# Nanobody replacements at the surface of a Halovenus SpoIIAA-like protein

The nanobody covered a patch of helices, loops and a short stretch of strand on the SpoIIAA-like protein from Halovenus, a surface mixing hydrophobic and charged side chains. None of these binders was made or assayed; all structures and binding effects are predictions.

Target: MSLDELPFEITHKIKHGVLVADDTEWDGDTEYAEIMEEDWTTKARQSNVKGAVTIFGDKIDLGKETQNHFAEYWGPKADKAGIDRLAFVSDGIKARAVGANIDTAETTVEIFNDVDEAIEWARPE

Starting nanobody: QVQLVESGGRLVQTGGSLRLSCAASGDTFSNYDMGWFRQAPGKEREFVAAISSNGDETYYADSVAGRFTISRDNAKNTVALQMNSLKPEDTAIYYCAAELSTSSTFRWQYWGQGTQVTVSS

A model of the two together, with the target as the first chain:
Amino acid sequence: MSLDELPFEITHKIKHGVLVADDTEWDGDTEYAEIMEEDWTTKARQSNVKGAVTIFGDKIDLGKETQNHFAEYWGPKADKAGIDRLAFVSDGIKARAVGANIDTAETTVEIFNDVDEAIEWARPE
Amino acid sequence: QVQLVESGGRLVQTGGSLRLSCAASGDTFSNYDMGWFRQAPGKEREFVAAISSNGDETYYADSVAGRFTISRDNAKNTVALQMNSLKPEDTAIYYCAAELSTSSTFRWQYWGQGTQVTVSS
Repeated sequence: MSLDELPFEITHKIKHGVLVADDTEWDGDTEYAEIMEEDWTTKARQSNVKGAVTIFGDKIDLGKETQNHFAEYWGPKADKAGIDRLAFVSDGIKARAVGANIDTAETTVEIFNDVDEAIEWARPE
Repeated sequence: QVQLVESGGRLVQTGGSLRLSCAASGDTFSNYDMGWFRQAPGKEREFVAAISSNGDETYYADSVAGRFTISRDNAKNTVALQMNSLKPEDTAIYYCAAELSTSSTFRWQYWGQGTQVTVSS
């Protein structure tokens, strides 16, 4: 499955050992989450990738299904992929809702309101 | 250190209304974003609503939008959740949470003990 099949634009790019997921056009509808997660997981498993940043925009809607999806899948997938640091980027009060239920065993999770700060925090060194 | 104490949870009928309150102490309340979460038995804790430290921004989970209203009173150090048109699926323990608004990271550090809301058919 390919990101090109989504009805919105998503990019997953590796920059300096950090997997940067620009999900700013995603509205939180879990119908497409599996496509996004499959591409993300494939890239996150690369041996030079130890950090990840996921960026949300104004379109995300935190319905119950979306909240449950974050809790069940995103933390565990980062652990399984060997990600040391996982950052979420959102601004305003919405940021408080995005990361609330993400729980991990080994991955450190933080929420930021600035993309450059999140990337710097997530970099391996 | 911030302490949070919720109150107002009780048994109500479907279609009813209920107001929860959370009293905050131990630091300057107006420096904190505030939120409400809920957890039903056997389910993950779920975001309900949040309000910025000055009260200018609110955000609601889709499942409660249009039915619930978060508000705060910085003079009284309280945050409230007005719940209207209650449904059985709103049955849960409701938690108040706080996080410093000026932090560059957005986490919920402080939590209350919860208050039980039960919506009967």

Numbering is sequential along each chain, not an antibody scheme.

## 1. Ser101Thr and Thr105Arg

In the binder's CDR3, Ser101 grazed target Arg96, while Thr105 hydrogen-bonded to Arg96 through its backbone and rested against target Glu110. Predicted affinity rose, and this design became the parent. Thr101 formed a backbone hydrogen bond to Arg96, and Arg105 lay against target Phe112. Either replacement could have been responsible.

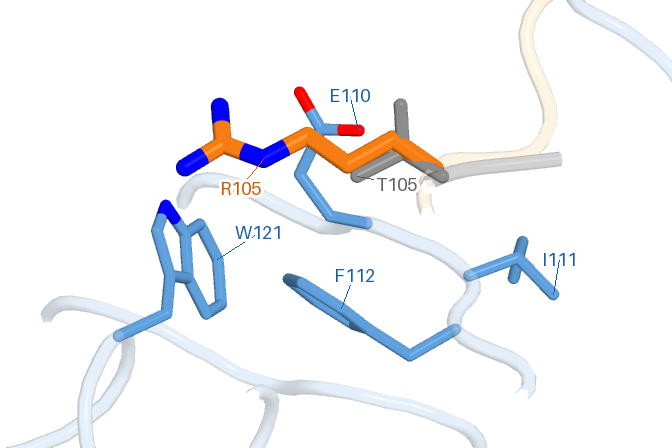
Thr105Arg beside target Glu110, Ile111, Phe112 and Trp121, with the old side chain gray, the new one orange and target residues blue. Here and below, any dashes link polar atoms that lie close in one sampled model; only those that persist from model to model count as bonds in the text.

## 2. Glu99Gly

Glu99 of CDR3 leaned against target Arg96. Replacing it gave a large predicted gain and was carried forward. The backbones of binder Gly99 and Phe106 now hydrogen-bonded to Arg96, while framework Glu44 and Asp62 gained contacts with target Ala71 and Leu62, respectively. Although glutamate complements arginine's charge, glycine's small size or flexibility probably let the loop fit around it better.

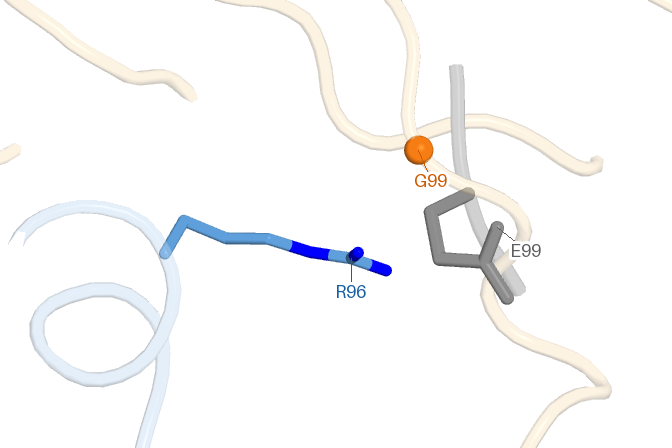
Glu99Gly beside target Arg96.

## 3. Leu100Glu

Leu100 in CDR3 hydrogen-bonded to target Arg96 through its backbone. Predicted affinity hardly moved, so the parent stayed. Glu100 kept that bond without adding a salt bridge, suggesting that the main chain did the work here.

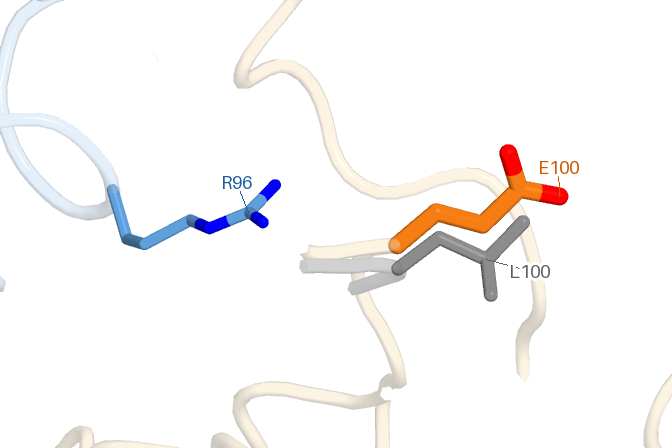
Leu100Glu near target Arg96.

## 4. Leu100Ile

The same leucine, with its backbone bond to target Arg96, became its isomer. This design was predicted to bind much more weakly. Ile100 had no stable target contact, binder Gly99 lost its bond to Arg96, and CDR1 Asp33 lost its packing against target Ile93 and Arg96. Isoleucine branches next to the backbone, which may have distorted the loop.

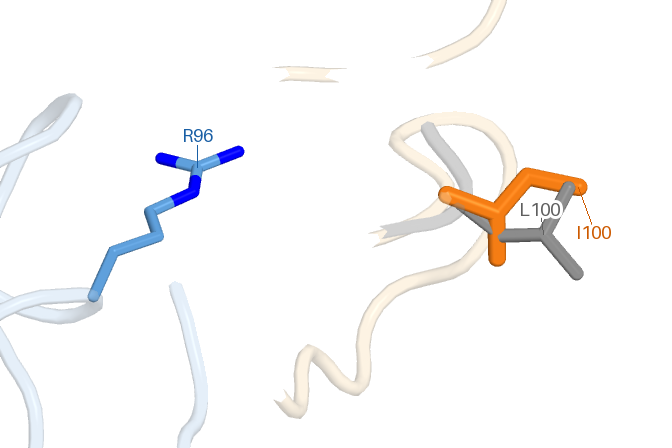
Leu100Ile near target Arg96.

## 5. Tyr59Ile and Leu100Phe

Tyr59 in CDR2 hydrogen-bonded to the backbone of target Ile60 and lay against Leu62, Lys94 and Ala97; binder Leu100 bonded to target Arg96. The pair made a far poorer predicted binder. Ile59 touched target Leu62, Ile93 and Lys94 but, lacking a hydroxyl, lost the hydrogen bond. Phe100 made no lasting contact, and the framework contacts gained in design 2 disappeared. The damage could have come from either position.

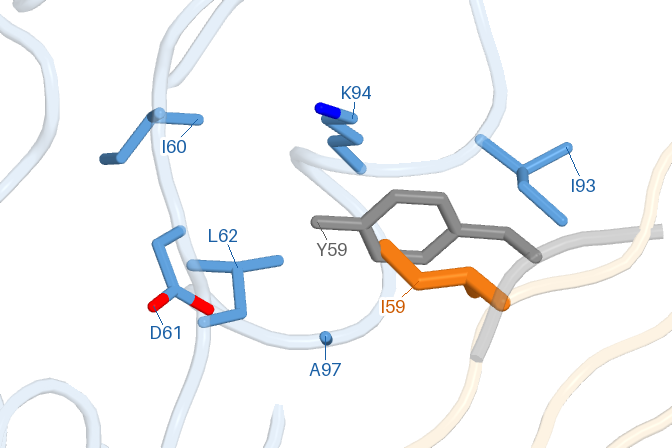
Tyr59Ile among target Ile60, Leu62, Ile93, Lys94 and Ala97.

## 6. Gly99Ile

Binder Gly99, whose backbone bonded to target Arg96, received a branched side chain. Predicted affinity fell sharply. Ile99 touched Arg96, but the backbone bonds from binder positions 99 and 106 were lost, and new ones from Thr101 and Ser103 did not compensate. The added bulk probably rearranged the loop around the arginine.

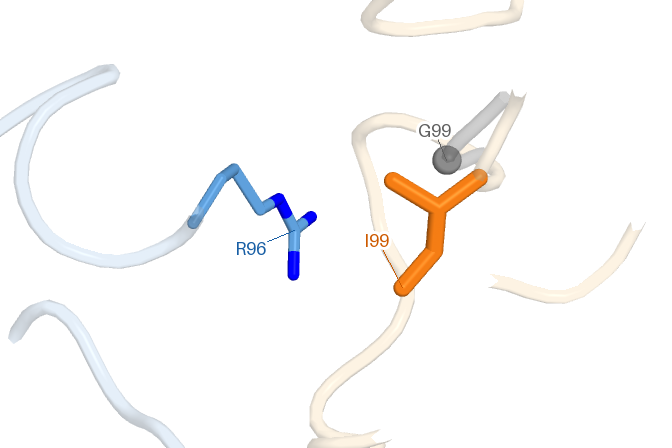
Gly99Ile beside target Arg96.

## 7. Phe106Leu

Phe106 of CDR3 contacted target Ala95, Arg96, Ile111, Phe112 and Asn113, with backbone hydrogen bonds to Arg96 and Ile111. The leucine design was predicted to bind more tightly and became the parent. Leu106 kept everything except the Ala95 contact. A smaller hydrophobic group may have sat more comfortably between the target's helix and strand.

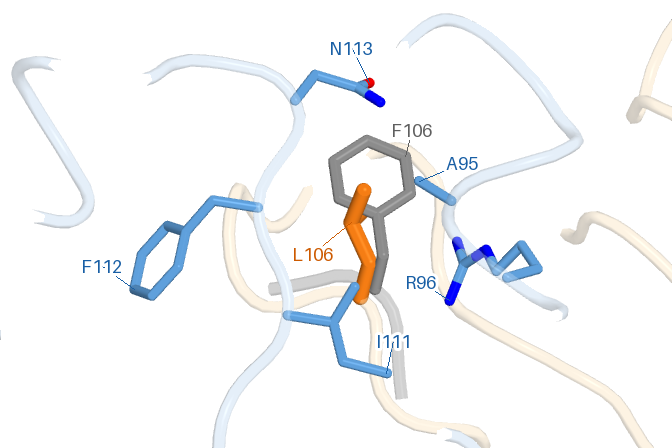
Phe106Leu among target Ala95, Arg96, Ile111, Phe112 and Asn113.

## 8. Leu100Glu

In the new parent, Leu100 still bonded to target Arg96 through its backbone. Glutamate again left predicted binding about level and was not kept. The bond persisted, and a negative charge near the arginine apparently offered no net benefit.

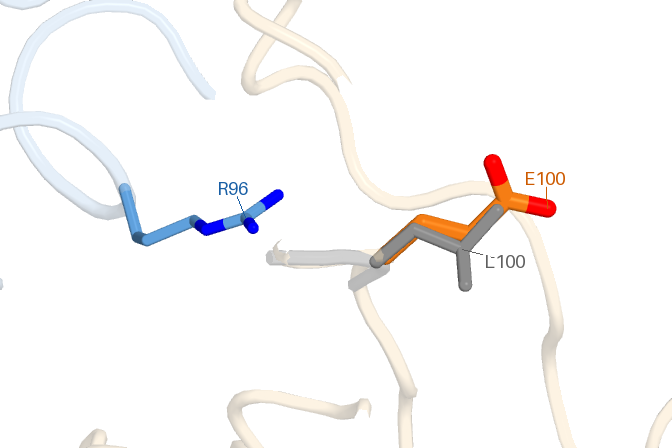
Leu100Glu alongside target Arg96.

## 9. Gly99Arg

A long, positive side chain replaced binder Gly99, a backbone partner of target Arg96. This was predicted to destabilize the complex greatly. Arg99 bonded to the backbone of Arg96, and the nanobody shifted. Binder Ser104 gained contacts with target Asn113 and Glu117, but Asp33, Phe37 and Glu44 lost theirs with target Ile93, Ala100 and Ala71, respectively. Crowding was a likely cause, perhaps aggravated by charge repulsion.

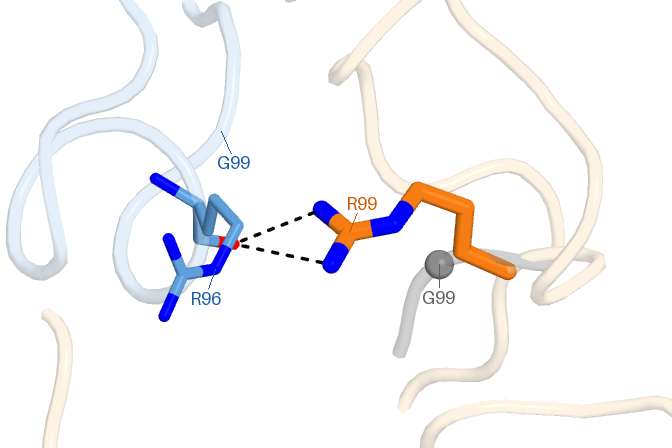
Gly99Arg beside the target's Arg96 and its own Gly99.

## 10. Ala50Val

Ala50 in CDR2 rested on target Ile93. The replacement was roughly neutral for predicted affinity and was not retained. Val50 also reached target Arg96, and a few contacts appeared elsewhere, but binder Glu57 lost its hydrogen bond to the Ile93 backbone. These changes may have cancelled out.

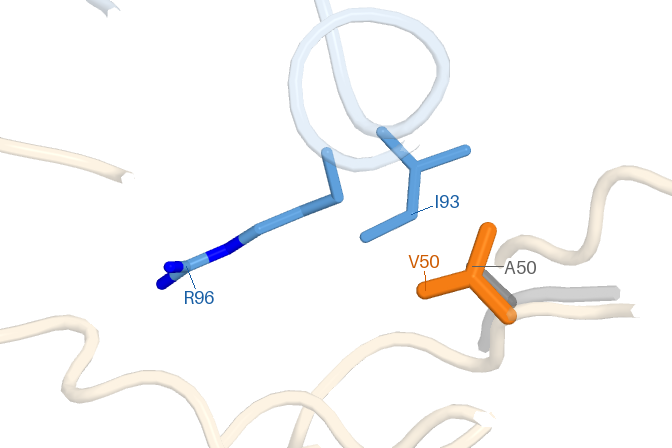
Ala50Val near target Ile93 and Arg96.

## 11. Leu106Ala

Binder Leu106 nestled against target Arg96, Ile111, Phe112 and Asn113. Shortening it caused a large predicted loss. Ala106 kept the backbone hydrogen bonds but packed only against target Ala95 and Ile111, and binder Arg107 lost contact with target Val109. A new salt bridge from binder Arg105 to target Glu110 did not rescue the design. Alanine probably left the site underfilled.

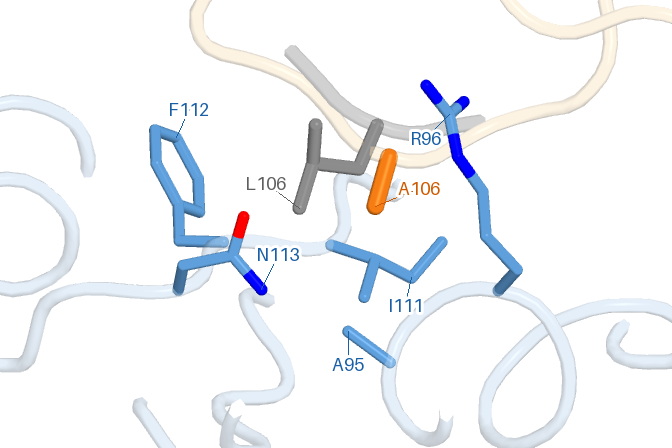
Leu106Ala among target Ala95, Arg96, Ile111, Phe112 and Asn113.

## 12. Gly99Met and Ser104Ala

In CDR3, Gly99 hydrogen-bonded to target Arg96, and Ser104 to target Glu117. Together, the replacements lowered predicted affinity steeply. The complex could not be modelled reliably, so no contacts explained the result. Methionine may have crowded the loop, and alanine lacks serine's hydroxyl, but their effects could not be separated.

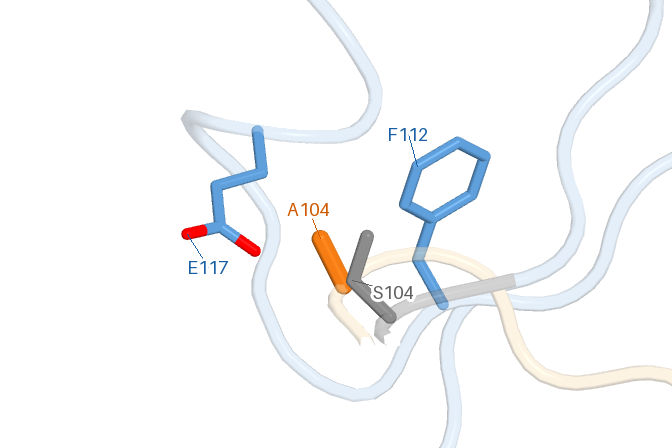
Ser104Ala near target Phe112 and Glu117.

## 13. Arg105His

Binder Arg105 lay across target Glu110 and Phe112. The histidine design was predicted to bind about as well, leaving the parent in place. His105 touched the same residues, so covering this part of the strand seemed to matter more than carrying a full positive charge.

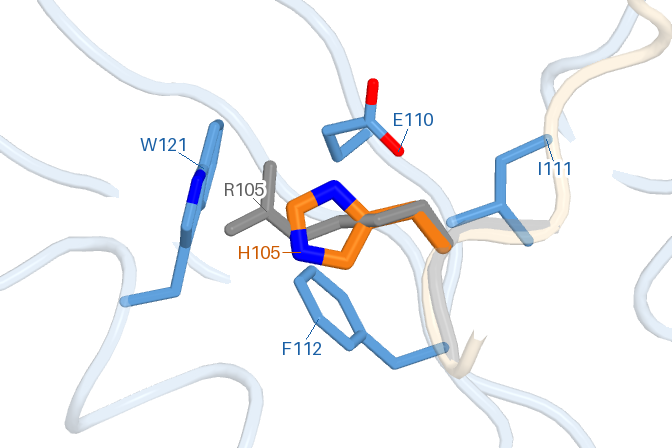
Arg105His beside target Glu110, Ile111, Phe112 and Trp121.

## 14. Leu106Met

Binder Leu106, seated against target Arg96 and Ile111 through Asn113, became an unbranched residue of similar size. The result was a much poorer predicted binder. Met106 retained those contacts and added target Ala95, while binder Arg107 lost target Val109. The contacts did not explain so large a drop, though methionine's flexibility may have carried a cost.

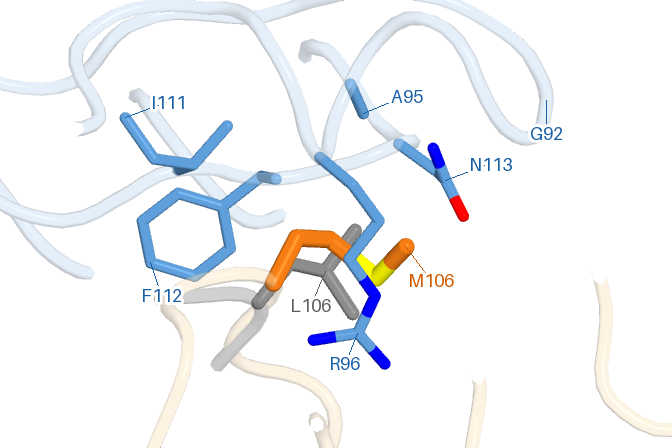
Leu106Met among target Gly92, Ala95, Arg96, Ile111, Phe112 and Asn113.

## 15. Gly99Ser

Binder Gly99, bonded through its backbone to target Arg96, received a small polar side chain. Predicted affinity fell, though less than with isoleucine or arginine. Ser99 bonded to Arg96 through its side chain instead. Even a small group seemed to compromise the close fit or backbone shape that glycine allowed.

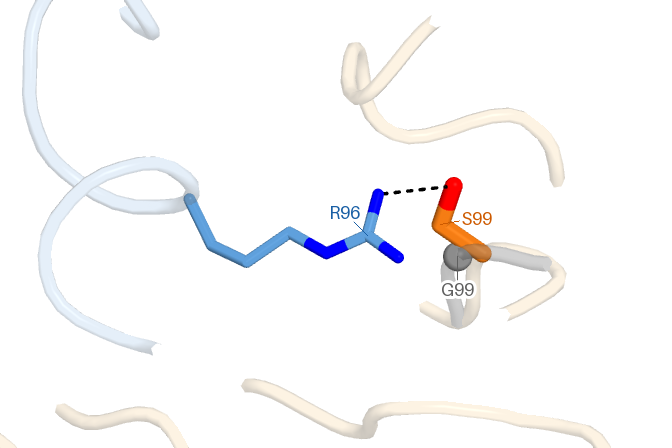
Gly99Ser beside target Arg96.

## 16. Thr58Ile

Thr58 in CDR2 only brushed target Ile93. Predicted binding was essentially unchanged, and the parent stood. Ile58 remained just as peripheral, which probably explained the small effect, although binder Glu46 gained a contact with target Lys64.

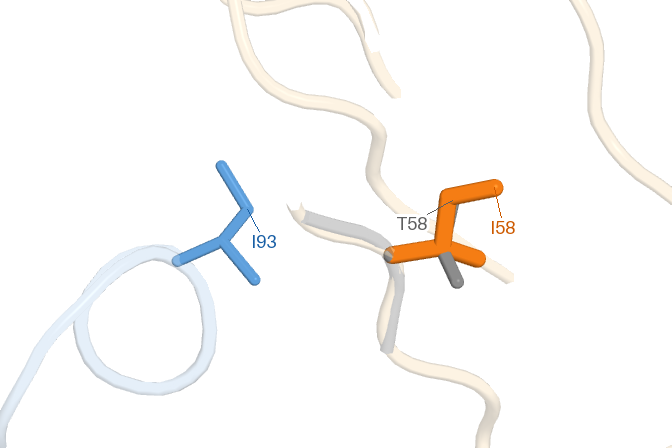
Thr58Ile near target Ile93.

## 17. Ser52Gly

Ser52 of CDR2 made only glancing contact with target Ile93. Removing its side chain brought no clear predicted gain or loss, and serine was kept. Gly52 was similarly marginal, suggesting that the hydroxyl contributed little.

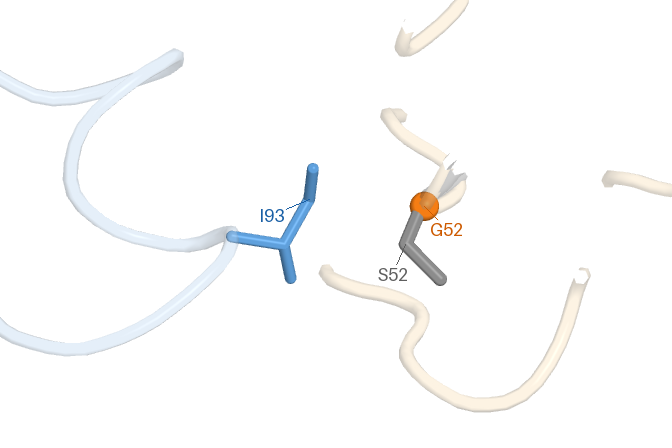
Ser52Gly near target Ile93.

## The best design

Design 7 was the best overall, combining Glu99Gly, Ser101Thr, Thr105Arg and Phe106Leu, all in CDR3. It was predicted to bind far more tightly than the starting nanobody, and its interface was modelled with confidence.

Final nanobody: QVQLVESGGRLVQTGGSLRLSCAASGDTFSNYDMGWFRQAPGKEREFVAAISSNGDETYYADSVAGRFTISRDNAKNTVALQMNSLKPEDTAIYYCAAGLTTSSRLRWQYWGQGTQVTVSS

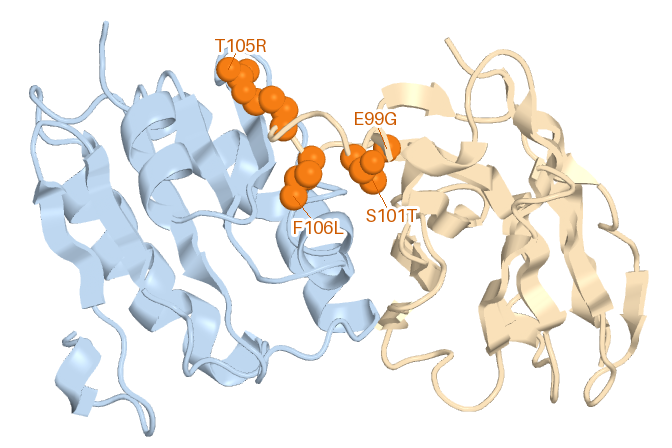
The final complex, with the target pale blue, the binder pale orange and side chains that differ from the start as orange spheres.

## What this target wants

The predictions favored a CDR3 that surrounded target Arg96 with backbone hydrogen bonds from binder positions 99, 100 and 106. Glycine was best at 99, and every side chain tried there fared worse. Position 100 accepted leucine or glutamate, but not the beta-branched isoleucine.

At binder position 106, they favored leucine against target Ile111 and Phe112. Phenylalanine was poorer, and alanine and methionine much poorer, so shape appeared to matter as well as hydrophobicity. Arginine or histidine served at 105.

Binder Asp33 supplied a salt bridge to target Arg96, and Ala50 and Glu57 covered target Ile93. Binder Tyr59 looked worth keeping, though it was never replaced alone. The replacements at 50, 52 and 58 made little predicted difference; the changes to avoid were those that disturbed the loop around target Arg96 or gave up the binder's Leu106.